Side-chain substitutions in a minibinder against TsaE

The site considered here on TsaE, a tRNA threonylcarbamoyladenosine biosynthesis protein from Bacillales, mixes greasy and charged chemistry. Leucines and alanines lie among glutamates, beside a strand and loop with exposed backbone. A binder has to cover the nonpolar surface while accommodating the polar groups around it. All structures and outcomes below come from computation, and none has been measured in an experiment.

Target sequence: MVELTFDSKSVEDTNRLAEQVARIVQPGDVLALKGDLGAGKTTFTQAFARALGVQERVNSPTFTLIKEYRGRIPLYHMDLYRLNGEEEAAALGLEEYFDGEGVCIVEWADRLGEALPKDVVHITMEETSPHTRRIRVWGTDGPGCDRVKELLEA

Starting binder, 63 residues: SEEKIRALEKAVRDFERIKERIERYLERKRRAGKPVSESLLEFLINVYELQRRNVEEAARALQ

The two are predicted to dock like this:
């Protein structure tokens, strides 16, 4: 396991981390984004998408489950809150996104269980005060580990 | 208005992609002779309806 811990004191700090992650992601990467309401997930996602060159407004796909965007590589934004299990993931063909040539940013990835690839980059966001967040970026296998190592060396 | 047209085109593309995935899944189940549970059908219908509404909202924004 490789981990980076980042203490964000502002929206600008969170934007800065999102921009760093956007510079190093490669086609096929999956980012599993976790955090409670208000932990900064939307801030991170919007800055990440902008740094990839996405021109459209990026909004939560909560009701649509998946939204597709175009940046320097395709961006697939998923909110799997309404997903109830692996068969629903299969019915929507989510593996095509994970195995594809874009980058996935996935909220509520726990809903996938064993369908979530093991080589993902995990991003965990925790509110530590009204204006501060602790953001952990970590990986255990393959590209997930490699990306975190790249962030640590930056 | 060009932004609104692009938003509608995106909504249509997203809908088409989800529809194709659902159709492929249902065809695989049919070929395998496997049933699709009522709860899964309800889930798929809800996904289809949400995408349809997204297209309608984008279209209304052009008017």
């Amino acid at each position: 396991m490789v981990e980076l811990t980042f203490d964000s004191k502002s929206v600008e700090d969170t934007n800065r981390l999102a921009e760093q992650v956007a510079r190093i992601v490669q086609p096929g990467d999956v980012l599993a984004l976790k955090g409670d309401l208000g932990a900064g997930k939307t801030t991170f996602t919007q800055a990440f998408a902008r740094a990839l060159g996405v021109q459209e407004r990026v909004n939560s796909p909560t009701f649509t489950l998946i939204k597709e965007y175009r940046g320097r590589i395709p961006l697939y934004h998923m909110d799997l809150y309404r997903l109830n299990g692996e068969e629903e993931a299969a019915a929507l063909g989510l593996e095509e996104y994970f195995d594809g040539e874009g980058v996935c940013i996935v909220e509520w990835a726990d809903r996938l269980g064993e369908a979530l690839p093991k080589d993902v980059v995990h991003i965990t966001m925790e509110e530590t005060s009204p204006h501060t967040r602790r953001i952990r970026v970590w990986g255990t296998d393959g590209p997930g580990c490699d990306r975190v190592k790249e962030l640590l060396e930056a | 208005s060009e932004e609104k047209i692009r938003a509608l085109e995106k909504a249509v593309r997203d809908f088409e992609r989800i529809k194709e995935r659902i159709e492929r899944y249902l065809e695989r189940k049919r070929r395998a002779g496997k049933p699709v549970s009522e709860s899964l059908l309800e889930f798929l219908i809800n996904v289809y309806e949400l995408q349809r509404r997204n297209v309608e909202e984008a279209a209304r924004a052009l008017q």

The binder presents two helices. The first runs from the target's strand at Glu68 to its helical surface around Ala91 and Glu96. The second brings mostly nonpolar side chains against the target's Phe63, Leu65, Leu83 and Leu92. Each round makes substitutions in the best design so far and is compared with it.

Round 1 tests Tyr25Phe in the first helix, and the variant is predicted to associate with the target about as readily as the starting design. Tyrosine rests on the target's Ala90 and Ala91 and hydrogen-bonds to Glu87. Phenylalanine keeps the alanine contacts without that bond, while binder Leu50 picks up target Arg82. The hydroxyl appears dispensable, but removing it offers no advantage, so tyrosine stays.

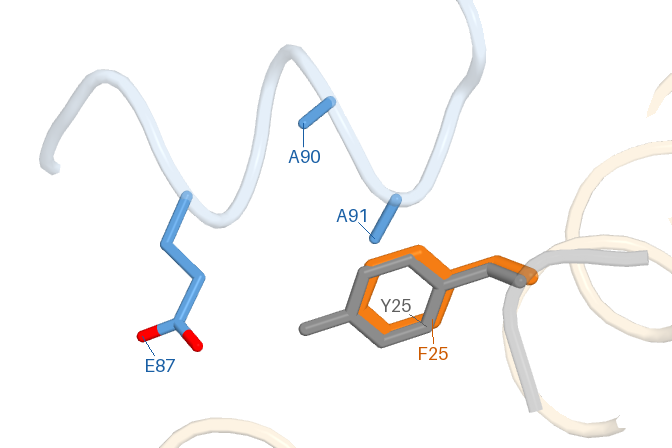
Tyr25Phe beside target Glu87, Ala90 and Ala91, with the old side chain in gray, the new one in orange and target residues in blue. Throughout, dashed lines are the polar contacts of just the one model drawn; the description keeps to bonds found in a majority of the models.

Round 2 tests Asp14Lys, also in the first helix, and the modelled interface binds far worse. Aspartate only grazes the target's Glu68, yet with lysine the binder cannot be placed with confidence. Repulsion from target Lys67, or from the binder's own Lys10 and Arg17, is a possible cause that no reliable structure is available to confirm. The substitution is dropped.

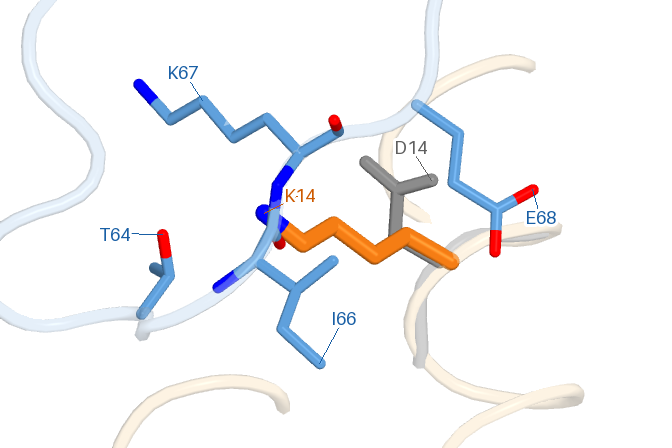
Asp14Lys, overlaid on the earlier design's pose, with target Thr64, Ile66, Lys67 and Glu68.

Round 3 tests Asp14Glu, which is predicted to be favorable for binding. Where aspartate hardly reaches the target, glutamate lies against Lys67 and Glu68 and hydrogen-bonds to the Glu68 backbone. Binder Lys10 also gains a salt bridge to target Glu56, and binder Arg21 meets Gly93. The extra methylene seems to bring the same negative charge within reach of the strand. Glu14 is carried forward.

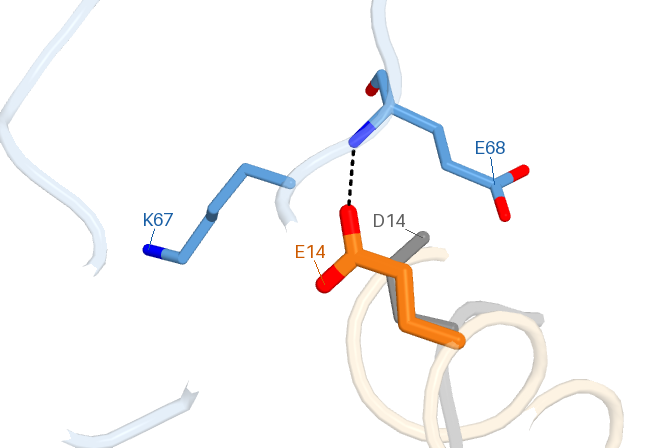
Asp14Glu with target Lys67 and Glu68.

Round 4 tests Gln51Tyr in the second helix, which is expected to bind better than the best design so far. Glutamine contacts the target's Thr64 and bonds to its backbone, whereas tyrosine lies on Leu65 and bonds to the backbone of Ile66. Binder Ile18 and Leu50 gain contacts with target Leu92 and Thr64, respectively. A ring with a polar tip plausibly suits this mixture of nonpolar surface and open backbone. Tyr51 is kept.

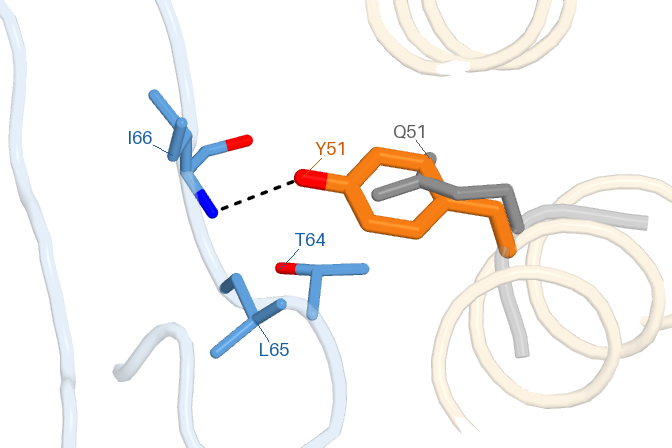
Gln51Tyr with target Thr64, Leu65 and Ile66.

Round 5 combines Ile5Arg and Ile22Val in the first helix, and the variant is predicted to associate more readily. Position 5 has no lasting target contact with either residue. Ile22 sits against the target's Leu92, while the smaller valine only brushes Ala91 and Leu92. Binder Leu44 also loses target Ala91, and Val47 loses Leu92. These losses do not explain the gain, and neither substitution can be credited alone. Both are carried forward.

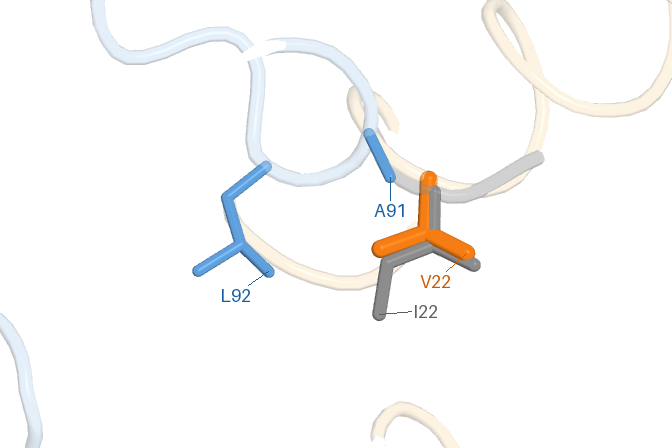
Ile22Val with target Ala91 and Leu92.

Round 6 tests Ile18Leu in the first helix, and the computed interface binds better. Leucine makes less contact with the target's Leu92 than isoleucine does, and binder Tyr51 loses its bond to Ile66. However, binder Leu40 and Leu44 settle onto target Ala91, and binder Arg28 forms a salt bridge with Glu95. The benefit may be indirect, with leucine's different branching and greater helix propensity changing how the helices sit. Leu18 is retained.

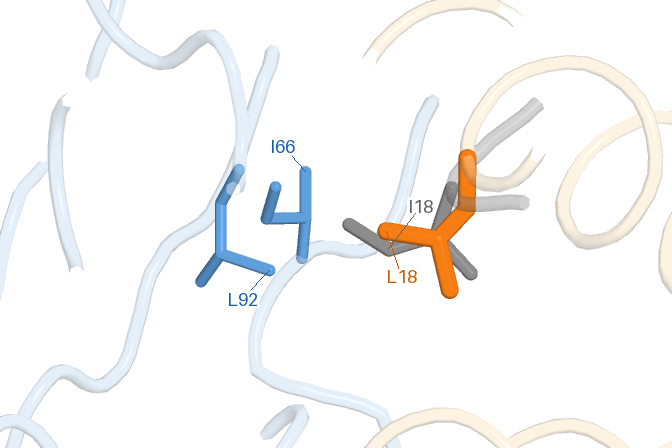
Ile18Leu with target Ile66 and Leu92.

Round 7 tests Asn46Glu in the second helix, which is predicted to be neutral for binding. Neither side chain engages the target consistently, so the added charge apparently finds no partner. Binder Glu14 loses its packing against target Glu68, without evident cost. Asn46 stays.

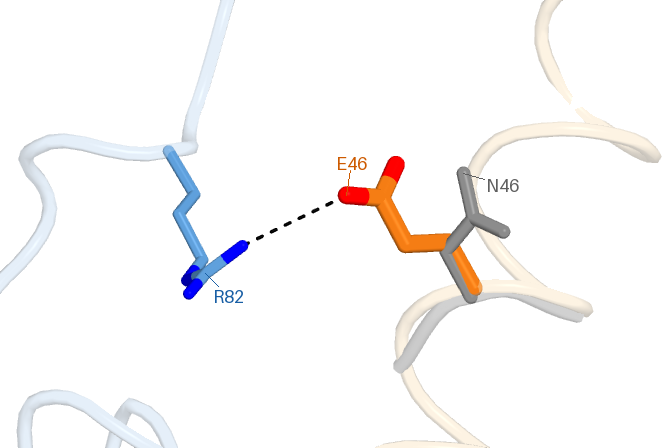
Asn46Glu with target Arg82.

Round 8 tests Glu57Ser, farther along the second helix, and the variant is expected to bind about the same as the best design so far. Glutamate just skims the target's Phe63, and serine makes no steady contact. So marginal a contact probably contributes little. The substitution is not adopted.

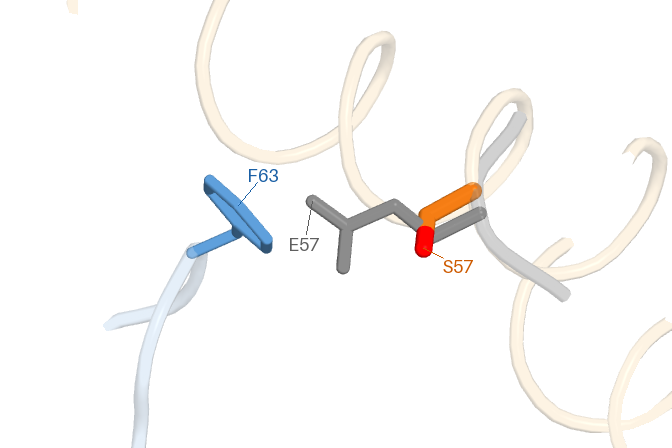
Glu57Ser with target Phe63.

Round 9 tests Tyr51His, and the variant is predicted to associate about as readily. In the best design so far, Tyr51 has shifted to lie against the target's Thr64 and bond to its backbone, and histidine does the same. Either polar ring seems adequate. The original glutamine also made these contacts, so they cannot by themselves account for tyrosine's earlier advantage. Tyr51 remains.

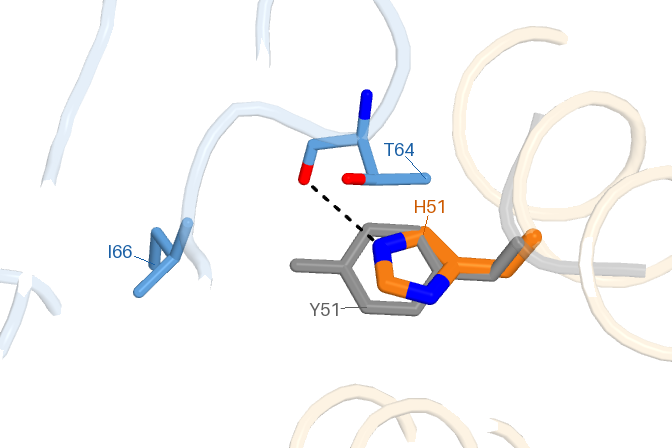
Tyr51His with target Thr64 and Ile66.

Round 10 tests Phe43Arg in the second helix, and the modelled interface binds worse. Phenylalanine nestles among the target's Leu83, Glu88 and Leu92. Arginine forms a salt bridge with Glu88 and a hydrogen bond to the Arg82 backbone, but leaves both leucines. Binder Val47 and Asn54 also lose target Leu65 and Thr64, respectively. The new polar bonds apparently cannot repay the loss of nonpolar burial, and Phe43 is kept.

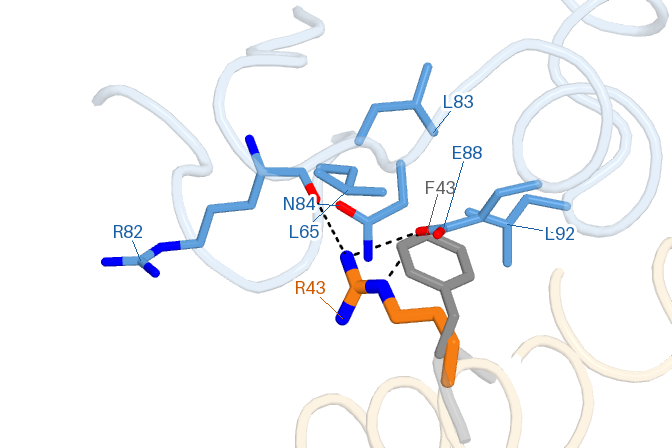
Phe43Arg with target Leu65, Arg82, Leu83, Asn84, Glu88 and Leu92.

Round 11 tests Tyr25Glu, which is predicted to be unfavorable for binding. Glutamate still touches the target's Ala90 and Ala91 and reaches Gly93, and binder Val22 gains contact with Leu92. However, the bond to target Glu87 is gone, and the new carboxylate lies near Glu95 and Glu96. Since phenylalanine manages without that bond, charge repulsion and loss of the ring are the likelier causes. The substitution is dropped.

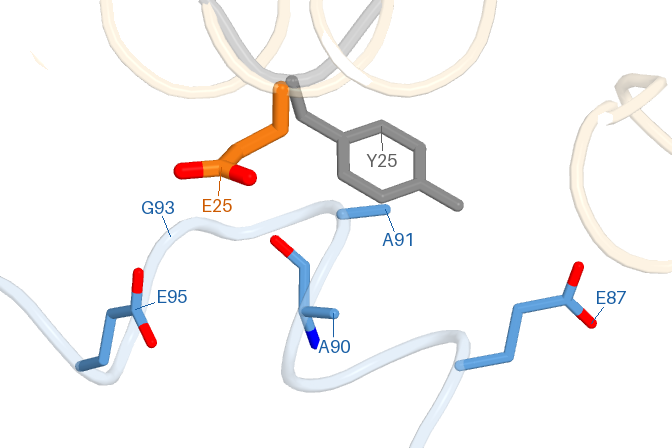
Tyr25Glu with target Glu87, Ala90, Ala91, Gly93 and Glu95.

Round 12 tests Arg28Tyr in the first helix, and the variant is expected to bind about the same as the best design so far. Arginine's salt bridge to the target's Glu95 disappears, and tyrosine finds no stable replacement contact. This ion pair may be worth little because water competes for charges at the edge of an interface. Arg28 stays.

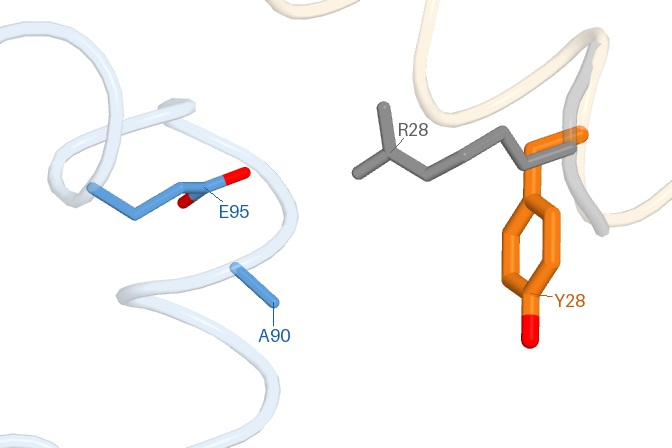
Arg28Tyr with target Ala90 and Glu95.

Round 13 tests Tyr25Met, and the variant is predicted to associate far less readily. Of tyrosine's target partners, Glu87, Ala90 and Ala91, methionine keeps only Ala91. Binder Lys29 loses its salt bridge to Glu87, and Leu44 leaves Ala91. New contacts from binder Lys10 to target Tyr69 and from Tyr51 to the Ile66 backbone do not compensate. Together with the phenylalanine and glutamate results, this suggests that a flat, rigid ring matters more here than hydrophobicity alone. Tyr25 is retained.

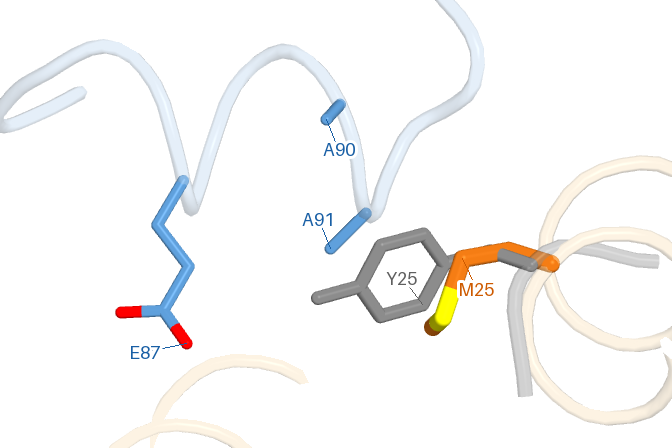
Tyr25Met with target Glu87, Ala90 and Ala91.

Round 14 combines Val22Tyr and Tyr25Phe, and the computed interface binds far worse. Valine only brushes the target's Ala91, and the much larger tyrosine only brushes Ala91 and Leu92. Phe25 keeps the alanine contacts but lacks the bond to Glu87. Binder Leu40 and Leu44 both leave Ala91, and binder Arg17 approaches the like-charged target Arg70. Tyr25Phe was neutral in the starting design, which points to crowding at position 22, although Val22Tyr is not tested alone. Neither is kept.

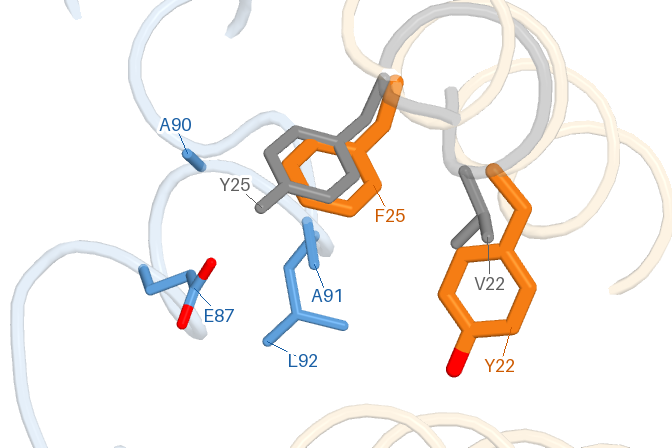
Val22Tyr and Tyr25Phe with target Glu87, Ala90, Ala91 and Leu92.

Round 15 combines Glu38Arg and Asn46Glu in the second helix, and the pair is predicted to be neutral for binding. Neither position holds a target contact before or after. Asn46Glu is also neutral alone, so the charge reversal at position 38 seems to matter little. Neither is adopted.

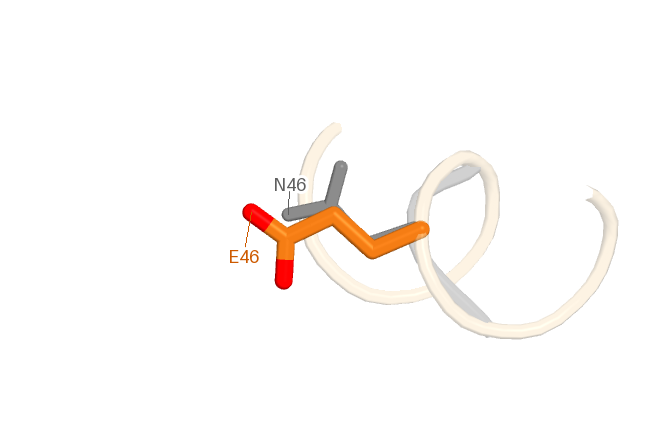
Asn46Glu, with no target residue near enough to be drawn.

Round 16 tests Leu44Asn in the second helix, which is expected to bind worse than the best design so far. Leucine covers the target's Ala91, whereas asparagine makes only glancing contact with Ala91 and Leu92. Binder Lys29 loses its salt bridge to target Glu87, and Val47 loses Leu65. A short polar amide is probably a poor cover for this nonpolar patch, and it also supports a helix less well. Leu44 stays.

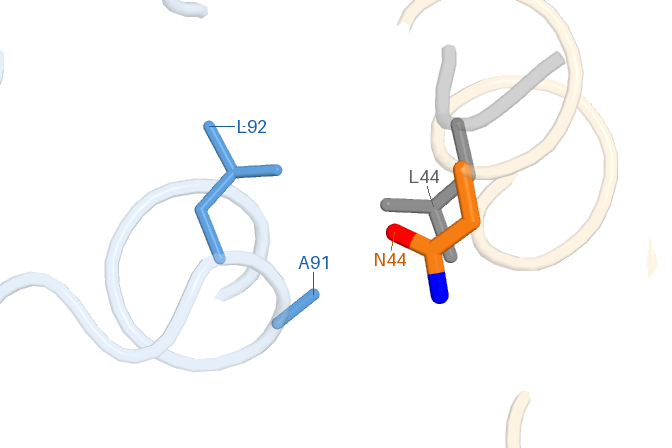
Leu44Asn with target Ala91 and Leu92.

Round 17 tests Leu50Phe in the second helix, and the variant is predicted to associate about as readily. Leucine contacts the target's Phe63 and Arg82, while phenylalanine contacts only Phe63. Binder Val47 and Asn54 lose target Leu65 and Thr64, respectively. The larger ring may offset these losses through its fit against Phe63, but it brings no net gain. Leu50 remains.

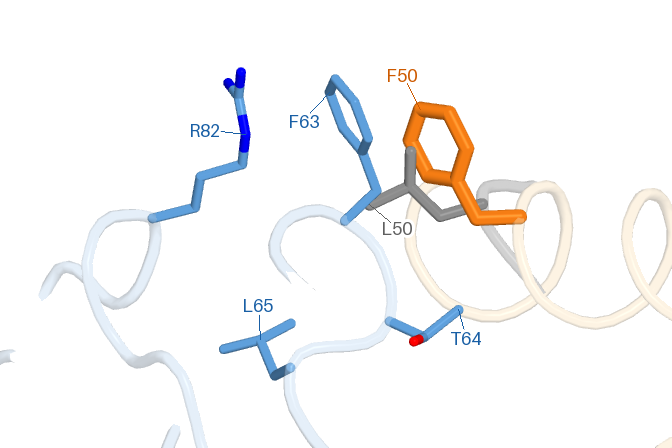
Leu50Phe with target Phe63, Thr64, Leu65 and Arg82.

Round 18 combines Glu14Lys and Glu57Lys, and the modelled interface binds far worse. Beforehand, Glu14 lies against the target's Glu68 and bonds to its backbone, while Glu57 skims Phe63. The variant has no reliable bound arrangement. Lysine at position 14 had the same effect alone in round 2 and is the likelier cause, though a contribution from Lys57 cannot be excluded. Both are dropped.

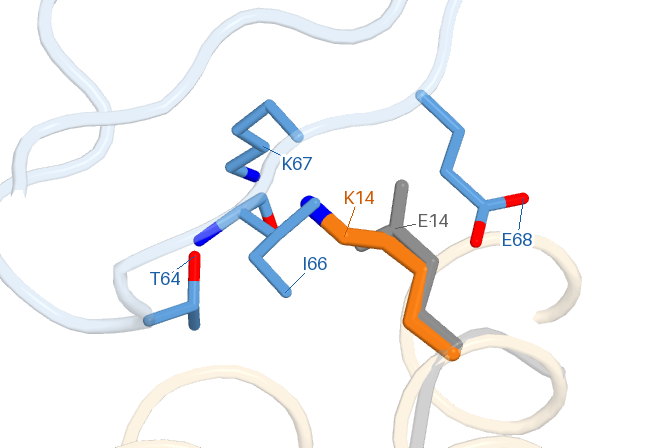
Glu14Lys, overlaid on the earlier design's pose, with target Thr64, Ile66, Lys67 and Glu68.

The best design overall comes from round 6 and carries Ile5Arg, Asp14Glu, Ile18Leu, Ile22Val and Gln51Tyr. It is predicted to bind far better than the starting design, and its interface is modelled with confidence.

Final sequence: SEEKRRALEKAVREFERLKERVERYLERKRRAGKPVSESLLEFLINVYELYRRNVEEAARALQ

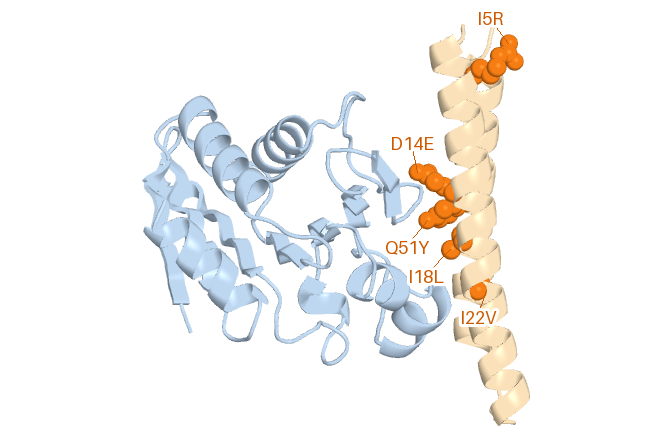
The whole final complex, with the target in pale blue, the binder in pale orange and side chains that differ from the start as orange spheres.

Against this target, the predictions favor a nonpolar center built from binder Phe43 on target Leu83 and Leu92, Leu44 on Ala91, and an aromatic ring at position 25 over Ala90 and Ala91. Leucine is preferred to isoleucine at position 18, and valine at 22 is favored in combination with Arg5. Along the target's strand and adjoining loop, they favor glutamate at binder position 14 to reach the Glu68 backbone, tyrosine or histidine at 51 near Thr64, and leucine or phenylalanine at 50 against Phe63.

Binder Lys10, Arg17, Arg24 and Lys29 pair with the target's surrounding glutamates, and Arg21 lies across Leu92, Glu96 and Tyr97, although none of these is tested by substitution. Binder positions 28, 38, 46 and 57 show some tolerance for change. The predictions disfavor lysine at 14, glutamate or methionine at 25, asparagine at 44 and probably a bulky ring at 22. They also disfavor trading the nonpolar contacts of Phe43 for a salt bridge, even on so acidic a surface.